# Reading an antibody interface with a CheY-like receiver domain

The starting design is an antibody Fv, modelled with its heavy chain against the helices and its light chain against the loops of a Pseudomonas CheY or CheY-like receiver domain.

Target: MHSLNVLIIEEHPAQVLHLHQALNACGVFNVRVAEGVTALAQALKGGWAPDIALVDSRCDRTLVGALLEYPPQMSLIVRGEGRASPLELKARKEGIRVLGTLPLQPATRPLHAMLEHYRQTTPRAPKG

Starting design: VH: QVQLVQSGAEVKKPGASVKVSCKASGYTFTQGNIHWVRQAPGQGLEWIGKIIILLDIYHFNQKFEDRATLTVDRSTSTVYMELSSLRSEDTAVYYCAKASYSRLDYWGQGTTVTVSS VL: DIQMTQSPSSLSASVGDRVTITCRTSGNINNRLAWYQQKPGKAPKLLIYNAKILEDAVPSRFSGSGSGTDYTLTISSLQPEDFATYYCQHMYTPPVTFGGGTKVEIK

Computed backbone of the complex, before any changes:
């Protein structure tokens, strides 16, 4: 958990705080937040590569398109209500792993389960 | 239709720089990454680098990192690749290509750069 | 860096032959592999992406298979317009790398 790089894409400060606290409760501390295009660009500069992105299913299509083309090894957790979003459908069509879908304000336990599933099912490349 | 149109052929001396343009049309410019790939005579394809246009993020092959520069003019939907400190082994056809996620689906016509003394 | 080992480097075949080209990667690329065709003096043309998906307007005689580190391009019945050089390419982790190419010649 502590080695995971997680990107939060969310515009609403209260939701950002909730997600960040939930990730910290899961043992994830390498967390970056992007509240828009400029913030996303800053979060990704310097070669930092997310393992997982938490994305609102209603996120701007242009921002989503750029995210899905930035590095293909990234997995998604989609946040939203109802059935498969255009984001989730496009991600699956392009072969990007969608770990699952959570409510907009997810409880810690379902989030932890998805992160643990990622760790158990994702081979780690040797460093160096 | 998606189209990438590159600038014309260049002849350069060793030590000079070259700047190749790639004008994109037929799609939303900020939704596609532009990659640069070269091919020396009789050789395979070699990746130079890319730009994620929406994010203004540049990635380079380590081989070119200190000699290659990518720039963007959003008003003309044009990407430029500049290669400095040219050597004879930089003689190649230089391509720009539009990325769709894990593939380069549209390619420019290529720009021949010849480096000779 | 993920290395792409493509084989054979060249082959000779007749119209109507079944042709198989392989691409082996030094690490798992999670099916993020594309195949390109290149004719002399032309830019490469995308044939197949995500290992198995045929690009629009590409003839159905082209197919891709494989997973993990081992991938295959198959031409089920070679046509005169298929004599070209073929490249595999990954775009999983930077840098993007290409196979060395396979030249398919008429014999």
């Amino acid at each position: 958990m502590h080695s995971l790089n997680v990107l939060i894409i969310e515009e609403h400060p209260a939701q950002v705080l909730h997600l960040h606290q939930a990730l910290n409760a899961c043992g994830v501390f390498n967390v970056r937040v992007a509240e828009g295009v400029t913030a996303l660009a800053q979060a990704l500069k310097g070669g930092w590569a997310p393992d997982i992105a938490l994305v609102d299913s209603r996120c701007d299509r242009t921002l989503v398109g750029a995210l899905l083309e930035y590095p293909p090894q990234m997995s998604l957790i989609v946040r939203g209500e109802g059935r498969a979003s255009p984001l989730e459908l496009k991600a699956r069509k392009e072969g990007i792993r969608v770990l699952g879908t959570l409510p907009l304000q997810p409880a810690t336990r379902p989030l932890h389960a998805m992160l643990e599933h990622y760790r158990q099912t994702t081979p780690r490349a040797p460093k160096g | 239709q998606v189209q990438l149109v590159q600038s014309g052929a260049e002849v350069k001396k060793p030590g000079a720089s070259v700047k190749v343009s790639c004008k994109a049309s037929g799609y939303t410019f900020t939704q596609g990454n532009i990659h640069w790939v070269r091919q020396a005579p009789g050789q395979g394809l070699e990746w130079i680098g890319k730009i994620i246009i929406l994010l203004d993020i540049y990635h380079f092959n380590q081989k070119f990192e200190d000699r290659a520069t990518l720039t963007v003019d959003r008003s003309t939907s044009t990407v430029y690749m500049e290669l400095s400190s040219l050597r004879s082994e930089d003689t190649a056809v230089y391509y720009c290509a539009k990325a769709s996620y894990s593939r380069l689906d549209y390619w420019g016509q290529g720009t021949t750069v010849t480096v000779s003394s | 860096d993920i290395q792409m080992t493509q084989s054979p480097s060249s082959l000779s075949a007749s119209v109507g032959d079944r042709v198989t080209i392989t691409c082996r990667t030094s690490g798992n690329i999670n099916n993020r592999l594309a195949w390109y065709q290149q004719k002399p003096g032309k830019a490469p043309k995308l044939l197949i992406y995500n290992a198995k998906i045929l690009e629009d307007a590409v003839p159905s005689r082209f197919s891709g298979s494989g997973s993990g580190t081992d991938y295959t391009l198959t031409i089920s019945s070679l046509q005169p317009e298929d004599f070209a050089t073929y490249y595999c390419q990954h775009m999983y982790t930077p840098p993007v790398t290409f196979g060395g190419g396979t030249k398919v010649e008429i014999k």

All structures and binding outcomes here are computational predictions, and none has been measured. H: and L: mark the binder's heavy and light chains, each numbered sequentially; unprefixed residues belong to the target.

In CDR-H2, H:Leu54, H:Leu55 and H:Ile57 cover a largely nonpolar patch of Val37, Leu40, Ala41, Leu44, Thr62 and Ala66, while H:Ile52 and H:His59 meet Tyr70. CDR-H1 hydrogen-bonds to Thr62 and Glu69. In CDR-H3, H:Tyr101 lies against Leu68, Glu69, Glu94 and Ile96, and H:Arg103 forms a salt bridge with Glu94. The light chain reaches Pro72, Gln73 and the backbone of Glu94 and Gly95.

Each mutant is built from, and compared with, the best design so far.

## 1. H:Gly32→Ser/H:Ala99→Ile/H:Tyr101→His

What follows from changing three side chains around Glu69?

Result: The mutant ranks lower. No reliable pose emerges, so only the old contacts guide us. Histidine offers less nonpolar surface than H:Tyr101 to Leu68 and Ile96, while the other mutations enlarge small residues that graze Glu69. Lost packing and crowding are both plausible.

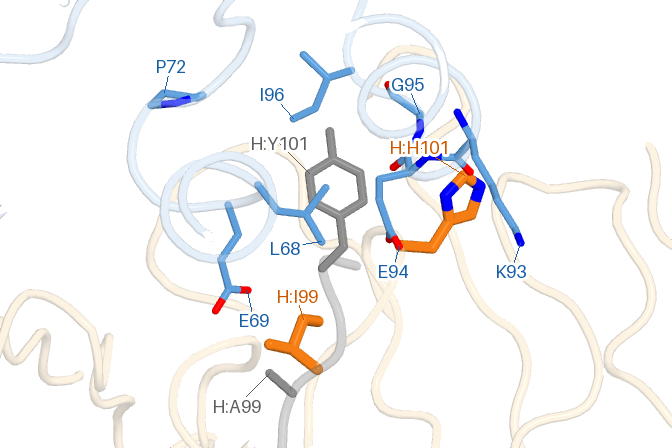
H:Tyr101→His and H:Ala99→Ile near Leu68, Glu69 and Glu94, with old side chains gray, new ones orange and target residues blue. Throughout, dashed lines are the polar contacts of just the one model drawn; the text counts only contacts that most of the models share.

## 2. H:Leu55→Ser/L:Arg32→Lys

How does a small hydroxyl in CDR-H2 combine with a different cation in CDR-L1?

Result: Predicted affinity is much lower, and the binder's placement is uncertain. H:Leu55 covered Leu40, Ala41 and Ala66, a greasy surface that serine probably cannot fill. L:Arg32 hydrogen-bonded to the backbone of Pro72 and Gly95; lysine keeps its charge with fewer donor groups.

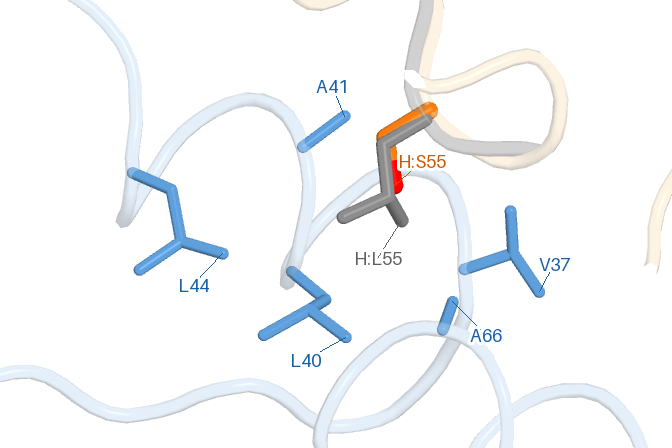
H:Leu55→Ser near Leu40, Ala41 and Ala66, overlaid on the earlier design's pose.

## 3. H:Gly32→Val/H:Asp56→Tyr/L:Asn50→Asp

What happens when one acid leaves and another arrives?

Result: The modelled interface deteriorates sharply, leaving no dependable pose. L:Asn50 hydrogen-bonded to the backbone of Glu94. Aspartate cannot donate that bond and may repel the glutamate. The heavy-chain mutations also add bulk where there were only glancing contacts with Glu69 and Lys45.

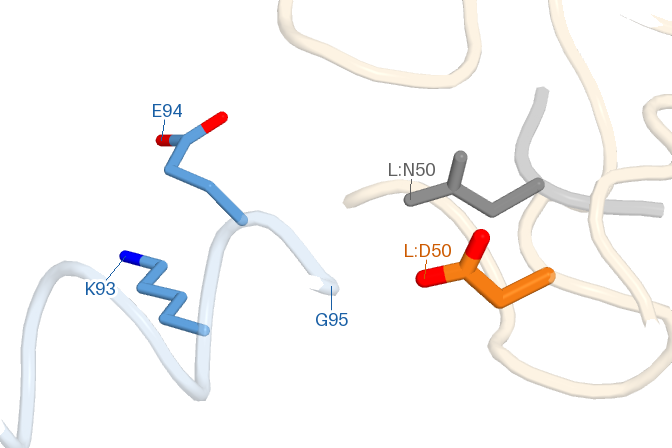
L:Asn50→Asp beside Lys93, Glu94 and Gly95.

## 4. H:Gly32→Asp/H:Leu54→Val/H:Ile57→Asp/L:Asn50→Ser

How does the site respond to two acids and two shorter side chains?

Result: The combination is computed to be unfavorable. Without a trustworthy pose, several explanations remain. Aspartate replaces the hydrocarbon that H:Ile57 laid on Leu44, and another lands near the acidic Glu69. Valine may not span Val37, Thr62 and Ala66 as H:Leu54 did, and serine may fall short of Glu94.

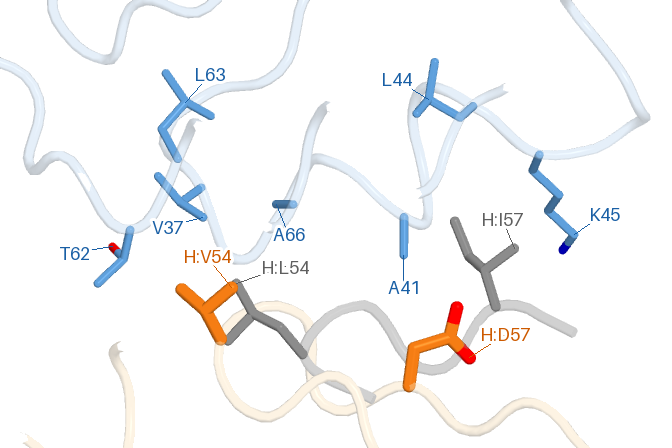
H:Leu54→Val and H:Ile57→Asp near Val37, Leu44, Thr62 and Ala66.

## 5. H:Leu55→Glu/L:Asn50→Val

What if a nonpolar position turns charged and a polar one turns nonpolar?

Result: This mutant ranks far lower and cannot be placed with confidence. Both changes look mismatched: glutamate would have to shed water to sit against Leu40 and Ala41, and valine's side chain cannot hydrogen-bond to the Glu94 backbone.

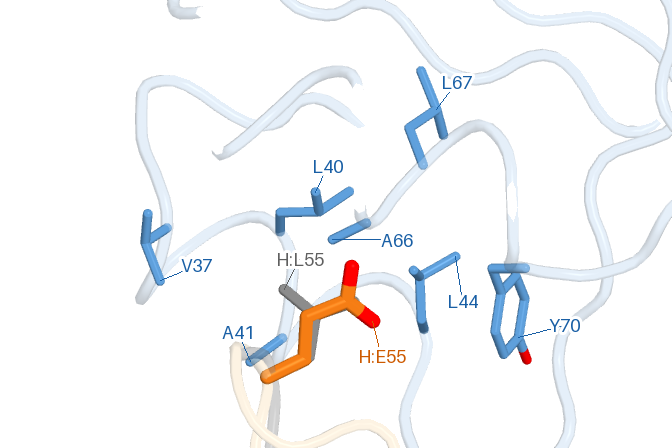
H:Leu55→Glu near Leu40, Ala41 and Ala66, superimposed on the earlier design's pose.

## 6. H:Asn33→Lys/L:Ile53→Arg

What do two added positive charges do?

Result: Predicted affinity is far lower, with no convincing pose. H:Asn33 both hydrogen-bonded to Glu69 and rested against it. Lysine complements that charge but may be too long for the space. In CDR-L2, arginine replaces an isoleucine that skimmed Lys93, possibly introducing repulsion.

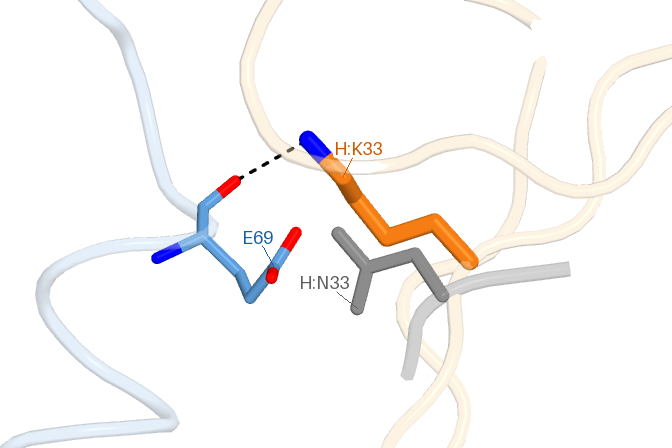
H:Asn33→Lys beside Glu69.

## 7. H:Ile52→Tyr/L:Pro94→Asn

How does an aromatic ring in CDR-H2 fare alongside a proline replacement in CDR-L3?

Result: The modelled interface improves, and this becomes the best design so far. H:Tyr52 contacts Tyr70 as isoleucine did, while position L:94 has no consistent partner before or after. H:Gln31 loses its bond to Thr62, and H:Leu54 loses contact with Thr62 and Ala66. These contacts do not explain the gain.

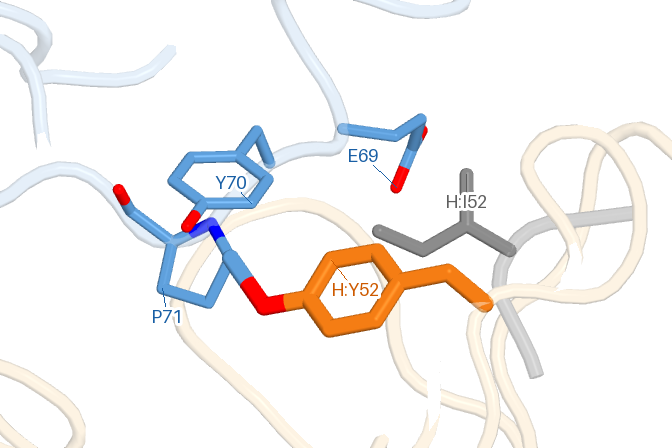
H:Ile52→Tyr beside Glu69, Tyr70 and Pro71.

## 8. H:Gln31→Tyr/H:Tyr52→Leu/H:Tyr101→Gln/L:Met91→Asn

What comes of removing two tyrosines and adding one elsewhere?

Result: The mutant ranks lower. H:Tyr31 gains packing and a hydrogen bond at Thr62, H:Leu52 still meets Tyr70, and L:Asn91 remains marginal at Pro72. H:Gln101 adds a bond to Glu69 but gives up tyrosine's contacts with Leu68 and Lys90. That lost coverage may outweigh the new bonds.

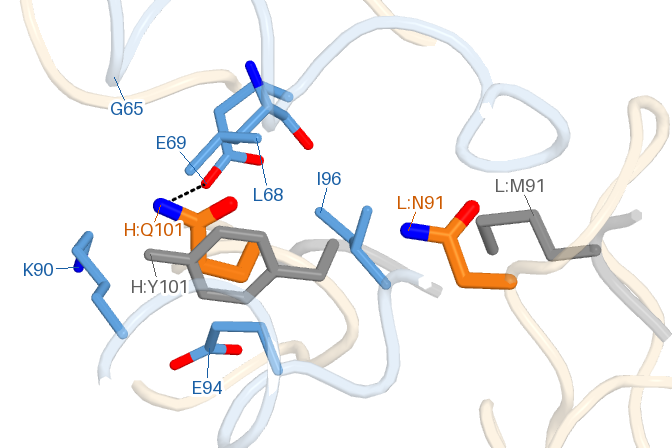
H:Tyr101→Gln and L:Met91→Asn, with Leu68, Glu69, Lys90 and Glu94.

## 9. H:Ser100→His/L:Asn30→Asp/L:Arg32→Lys

How does a histidine in CDR-H3 combine with altered charged groups in CDR-L1?

Result: Predicted affinity is higher, and all three mutations carry forward. H:His100 hydrogen-bonds to Glu69, which serine only brushed, and L:Asp30 picks up contact with Pro123. L:Lys32 keeps the Gly95 backbone bond while releasing Pro72. Either new contact could help. Lysine's acceptability here also points toward H:Leu55→Ser as the main problem in mutant 2.

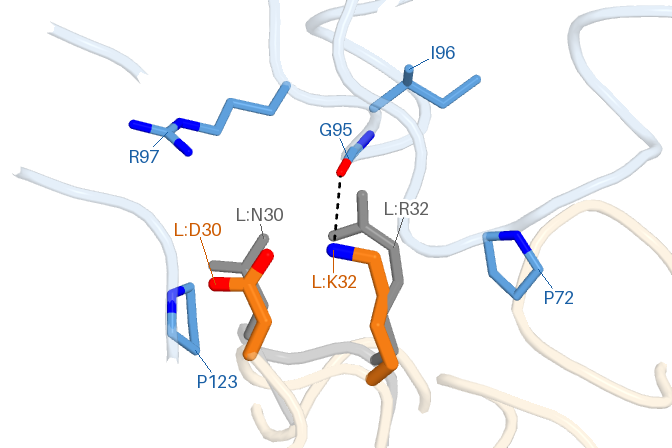
L:Arg32→Lys and L:Asn30→Asp near Pro72, Gly95, Arg97 and Pro123.

## 10. H:Asn33→His/H:Tyr101→Ile/L:Tyr92→Asn

What happens when a ring enters CDR-H1 and one leaves each CDR3?

Result: These mutations are computed to be unfavorable. H:Ile101 retains the tyrosine's partners, but H:His33 trades a bond to the Glu69 backbone for contact with Tyr70, and L:Asn92 hardly reaches Gln73. H:Tyr52 gains contacts, while H:Leu55 leaves Ala66 and L:Lys32 loses its Gly95 bond. The cost may therefore lie outside position H:101.

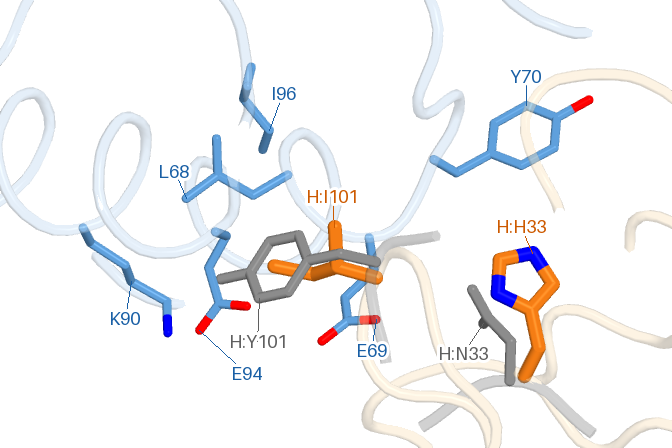
H:Tyr101→Ile and H:Asn33→His near Leu68, Glu69, Tyr70 and Glu94.

## 11. H:Tyr52→Ser/H:Ile57→Tyr/L:Asn28→Leu/L:Asp30→Asn

What follows from relocating CDR-H2's tyrosine while changing two CDR-L1 residues?

Result: The mutant ranks much lower, and its pose is unresolved. H:Ile57 fitted against Ala41, Leu44 and Tyr70, where a ring may be too bulky. H:Tyr52 had touched Tyr70 and bonded to its backbone, and both light-chain residues had contacted Pro123, so the cause remains open.

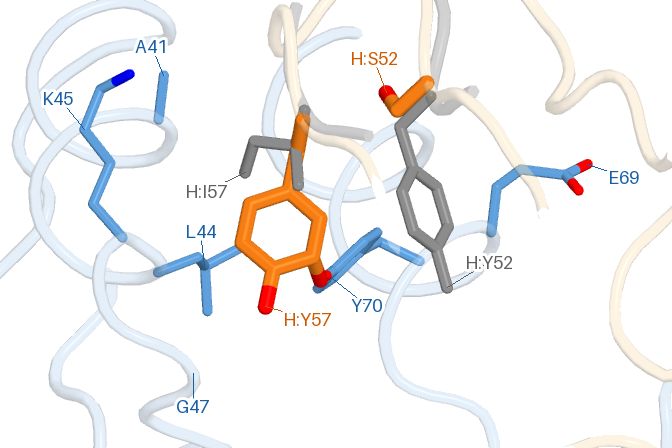
H:Ile57→Tyr and H:Tyr52→Ser near Ala41, Leu44 and Tyr70.

## 12. L:Asn28→Leu/L:Thr93→Ile

What does extra hydrocarbon on the light chain do?

Result: Predicted affinity is essentially unchanged, and the best design so far stays. L:Leu28 meets Pro123 just as asparagine did. Position L:93 exchanges a faint contact with Gln73 for one with Pro126, and H:Leu55 loses Ala66. This edge seems tolerant, making L:Asn28→Leu an unlikely culprit in mutant 11.

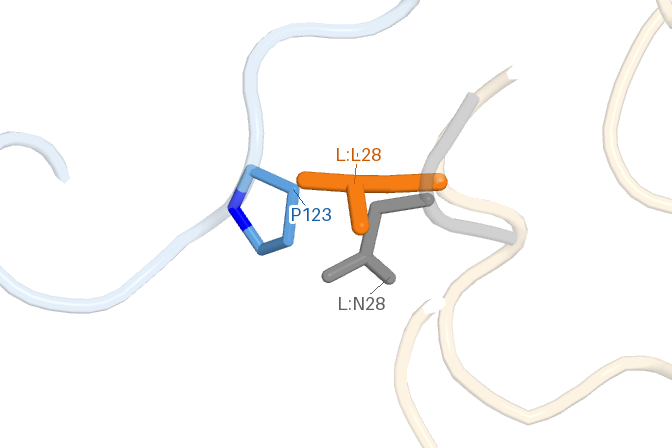
L:Asn28→Leu beside Pro123.

## 13. H:Tyr52→Thr/H:Leu55→Met/H:Tyr101→Asp/L:Tyr92→Glu

How do three tyrosine replacements fare together with a methionine?

Result: The modelled interface deteriorates greatly, and no credible pose remains. Aspartate at H:101 would face Glu69 and Glu94, so repulsion is a likely contributor. The rings against Tyr70 and Gln73 also disappear. Methionine keeps H:55 nonpolar, but its own effect cannot be separated.

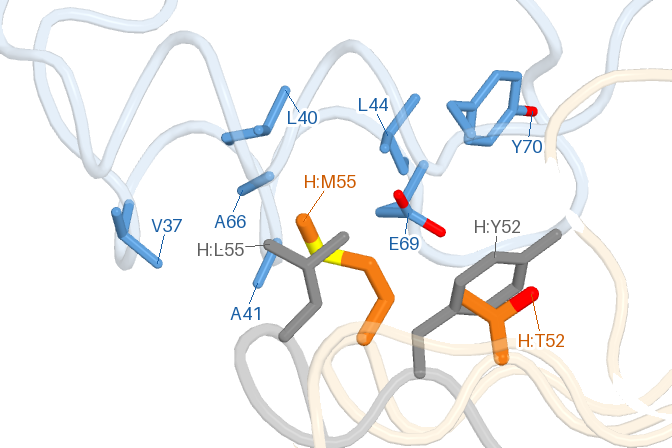
H:Leu55→Met and H:Tyr52→Thr near Leu40, Ala66 and Tyr70.

## 14. H:Tyr52→Ile/H:Ile57→Trp/H:Tyr101→Lys

What does a cation at H:101 do when CDR-H2 is also reshaped?

Result: The set is computed to be strongly unfavorable, with no secure placement. Lysine might suit the two glutamates, but it lacks tyrosine's broad face for Leu68 and Ile96. Tryptophan may crowd Leu44 and Tyr70. H:Ile52 merely restores the starting residue.

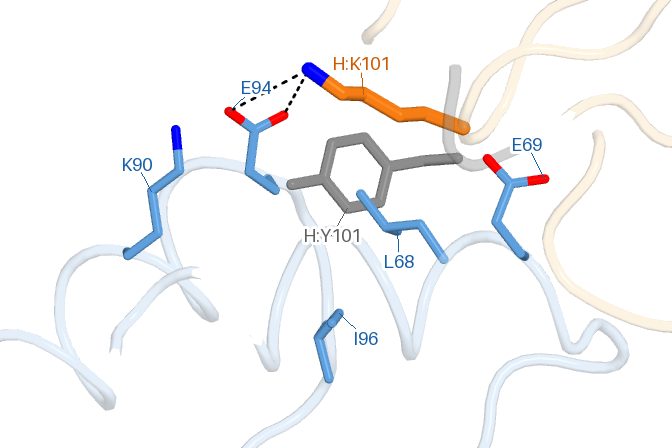
H:Tyr101→Lys among Leu68, Glu69, Lys90, Glu94 and Ile96.

## 15. H:Tyr52→Ile/H:Ala99→Ser/H:His100→Ser/L:Lys32→Tyr

How do two CDR-H3 serines combine with an isoleucine in CDR-H2 and a ring in CDR-L1?

Result: Predicted affinity is markedly lower, and the new contacts cannot be read reliably. The mutations remove three side chains that hydrogen-bonded to the target: H:Tyr52 at Tyr70, H:His100 at Glu69 and L:Lys32 at Gly95. A rigid tyrosine may be unable to follow lysine's path to that backbone.

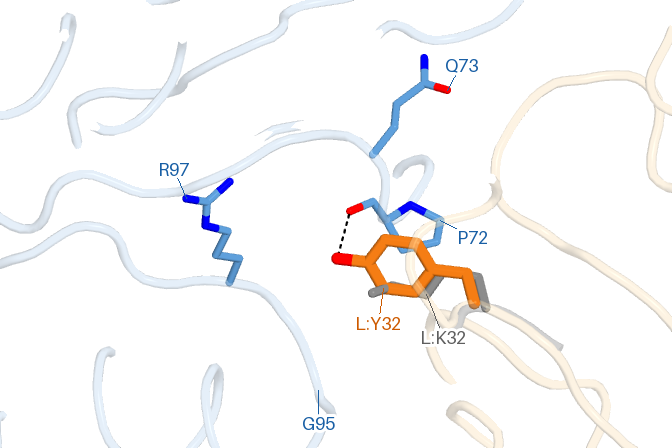
L:Lys32→Tyr near Pro72, Gln73, Gly95 and Arg97.

## 16. H:Ile57→Leu/L:Lys32→Gly/L:Met91→Val

What comes of an isomer swap and two shortened light-chain residues?

Result: The mutant ranks lower. H:Leu57 keeps Leu44 and Tyr70 but trades Ala41 for Lys45, and L:Val91 stays marginal at Pro72. Glycine loses the Gly95 bond, and L:Asn50 loses its Glu94 bond. H:Tyr101 gains a bond to Lys90 while H:Leu55 leaves Ala66. Weaker light-chain anchoring plausibly contributes.

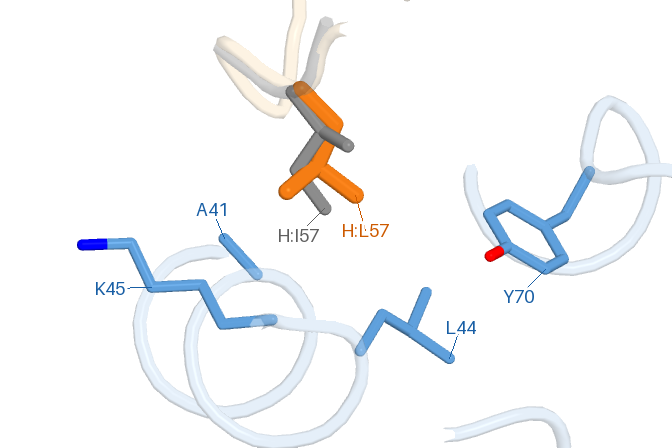
H:Ile57→Leu near Ala41, Leu44, Lys45 and Tyr70.

## 17. H:Tyr52→Ala/H:Ala99→Ser/H:His100→Ser/H:Ser102→Thr

What happens with alanine in CDR-H2 and three small hydroxyl residues in CDR-H3?

Result: The combination is computed to be favorable and is kept. H:Ser99 takes over bonding to Glu69 from position H:100. H:Ala52 only grazes Tyr70, and H:Thr102 only grazes Glu94. H:Leu54 regains Ala66, and L:Tyr92 adds a backbone-to-backbone bond with Gln73, suggesting that the binder settles differently. Mutant 15 shared both serines, so its loss more likely involved L:Tyr32 or H:Ile52.

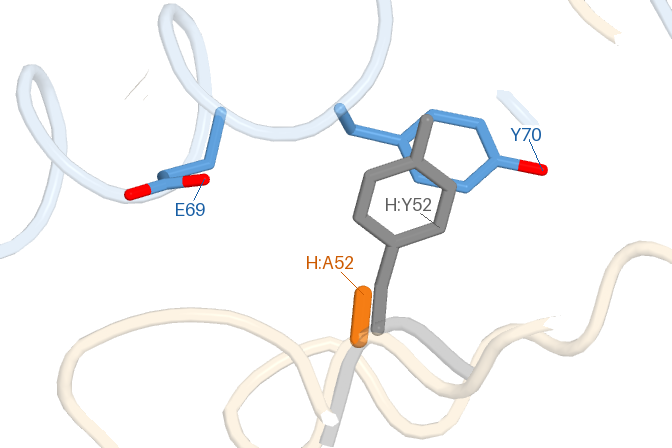
H:Tyr52→Ala beside Glu69 and Tyr70.

## The final design

Mutant 17 is the best overall. It ranks far higher than the start, although its modelled interface is only moderately confident. It carries H:Ile52→Ala/H:Ala99→Ser/H:Ser102→Thr/L:Asn30→Asp/L:Arg32→Lys/L:Pro94→Asn.

Final design: VH: QVQLVQSGAEVKKPGASVKVSCKASGYTFTQGNIHWVRQAPGQGLEWIGKIAILLDIYHFNQKFEDRATLTVDRSTSTVYMELSSLRSEDTAVYYCAKSSYTRLDYWGQGTTVTVSS VL: DIQMTQSPSSLSASVGDRVTITCRTSGNIDNKLAWYQQKPGKAPKLLIYNAKILEDAVPSRFSGSGSGTDYTLTISSLQPEDFATYYCQHMYTNPVTFGGGTKVEIK

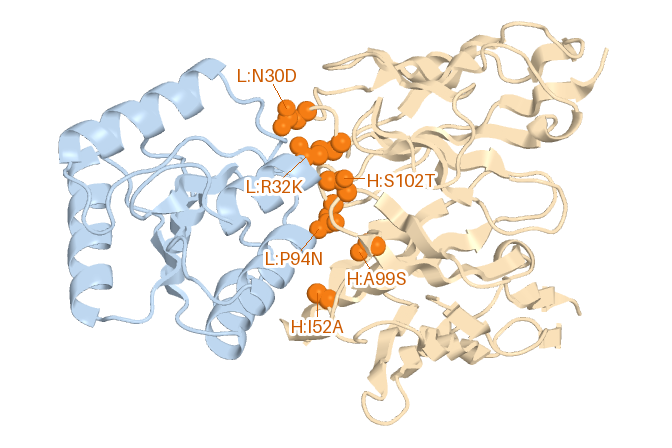
The final complex, with the target pale blue, the binder pale orange and side chains that differ from the start as orange spheres.

## What this target wants

Every mutant combines mutations, so preferences at single positions are inferences.

On the helical patch from Val37 to Tyr70, the predictions favor medium-sized aliphatic residues: H:Leu54, H:Leu55 and H:Ile57. Tyr70 needs no aromatic partner at H:52; alanine serves, with H:Lys50 and H:His59 supplying hydrogen bonds.

Around Glu69 and Glu94, they favor the broad ring of H:Tyr101, a nearby donor such as H:Ser99, and the positive charge of H:Arg103. On the light chain, they favor donors to the target backbone at L:Lys32 and L:Asn50, L:Tyr92 against Gln73, and L:Asp30, which forms a salt bridge with Arg97 in the final model.

The predictions argue against polar or bulky residues on the nonpolar patch, acids beside Glu69 or Glu94, enlarging H:Gly32 or H:Asn33, and removing the light chain's backbone anchors. Extra hydrocarbon at L:28 and L:93 brings no predicted benefit.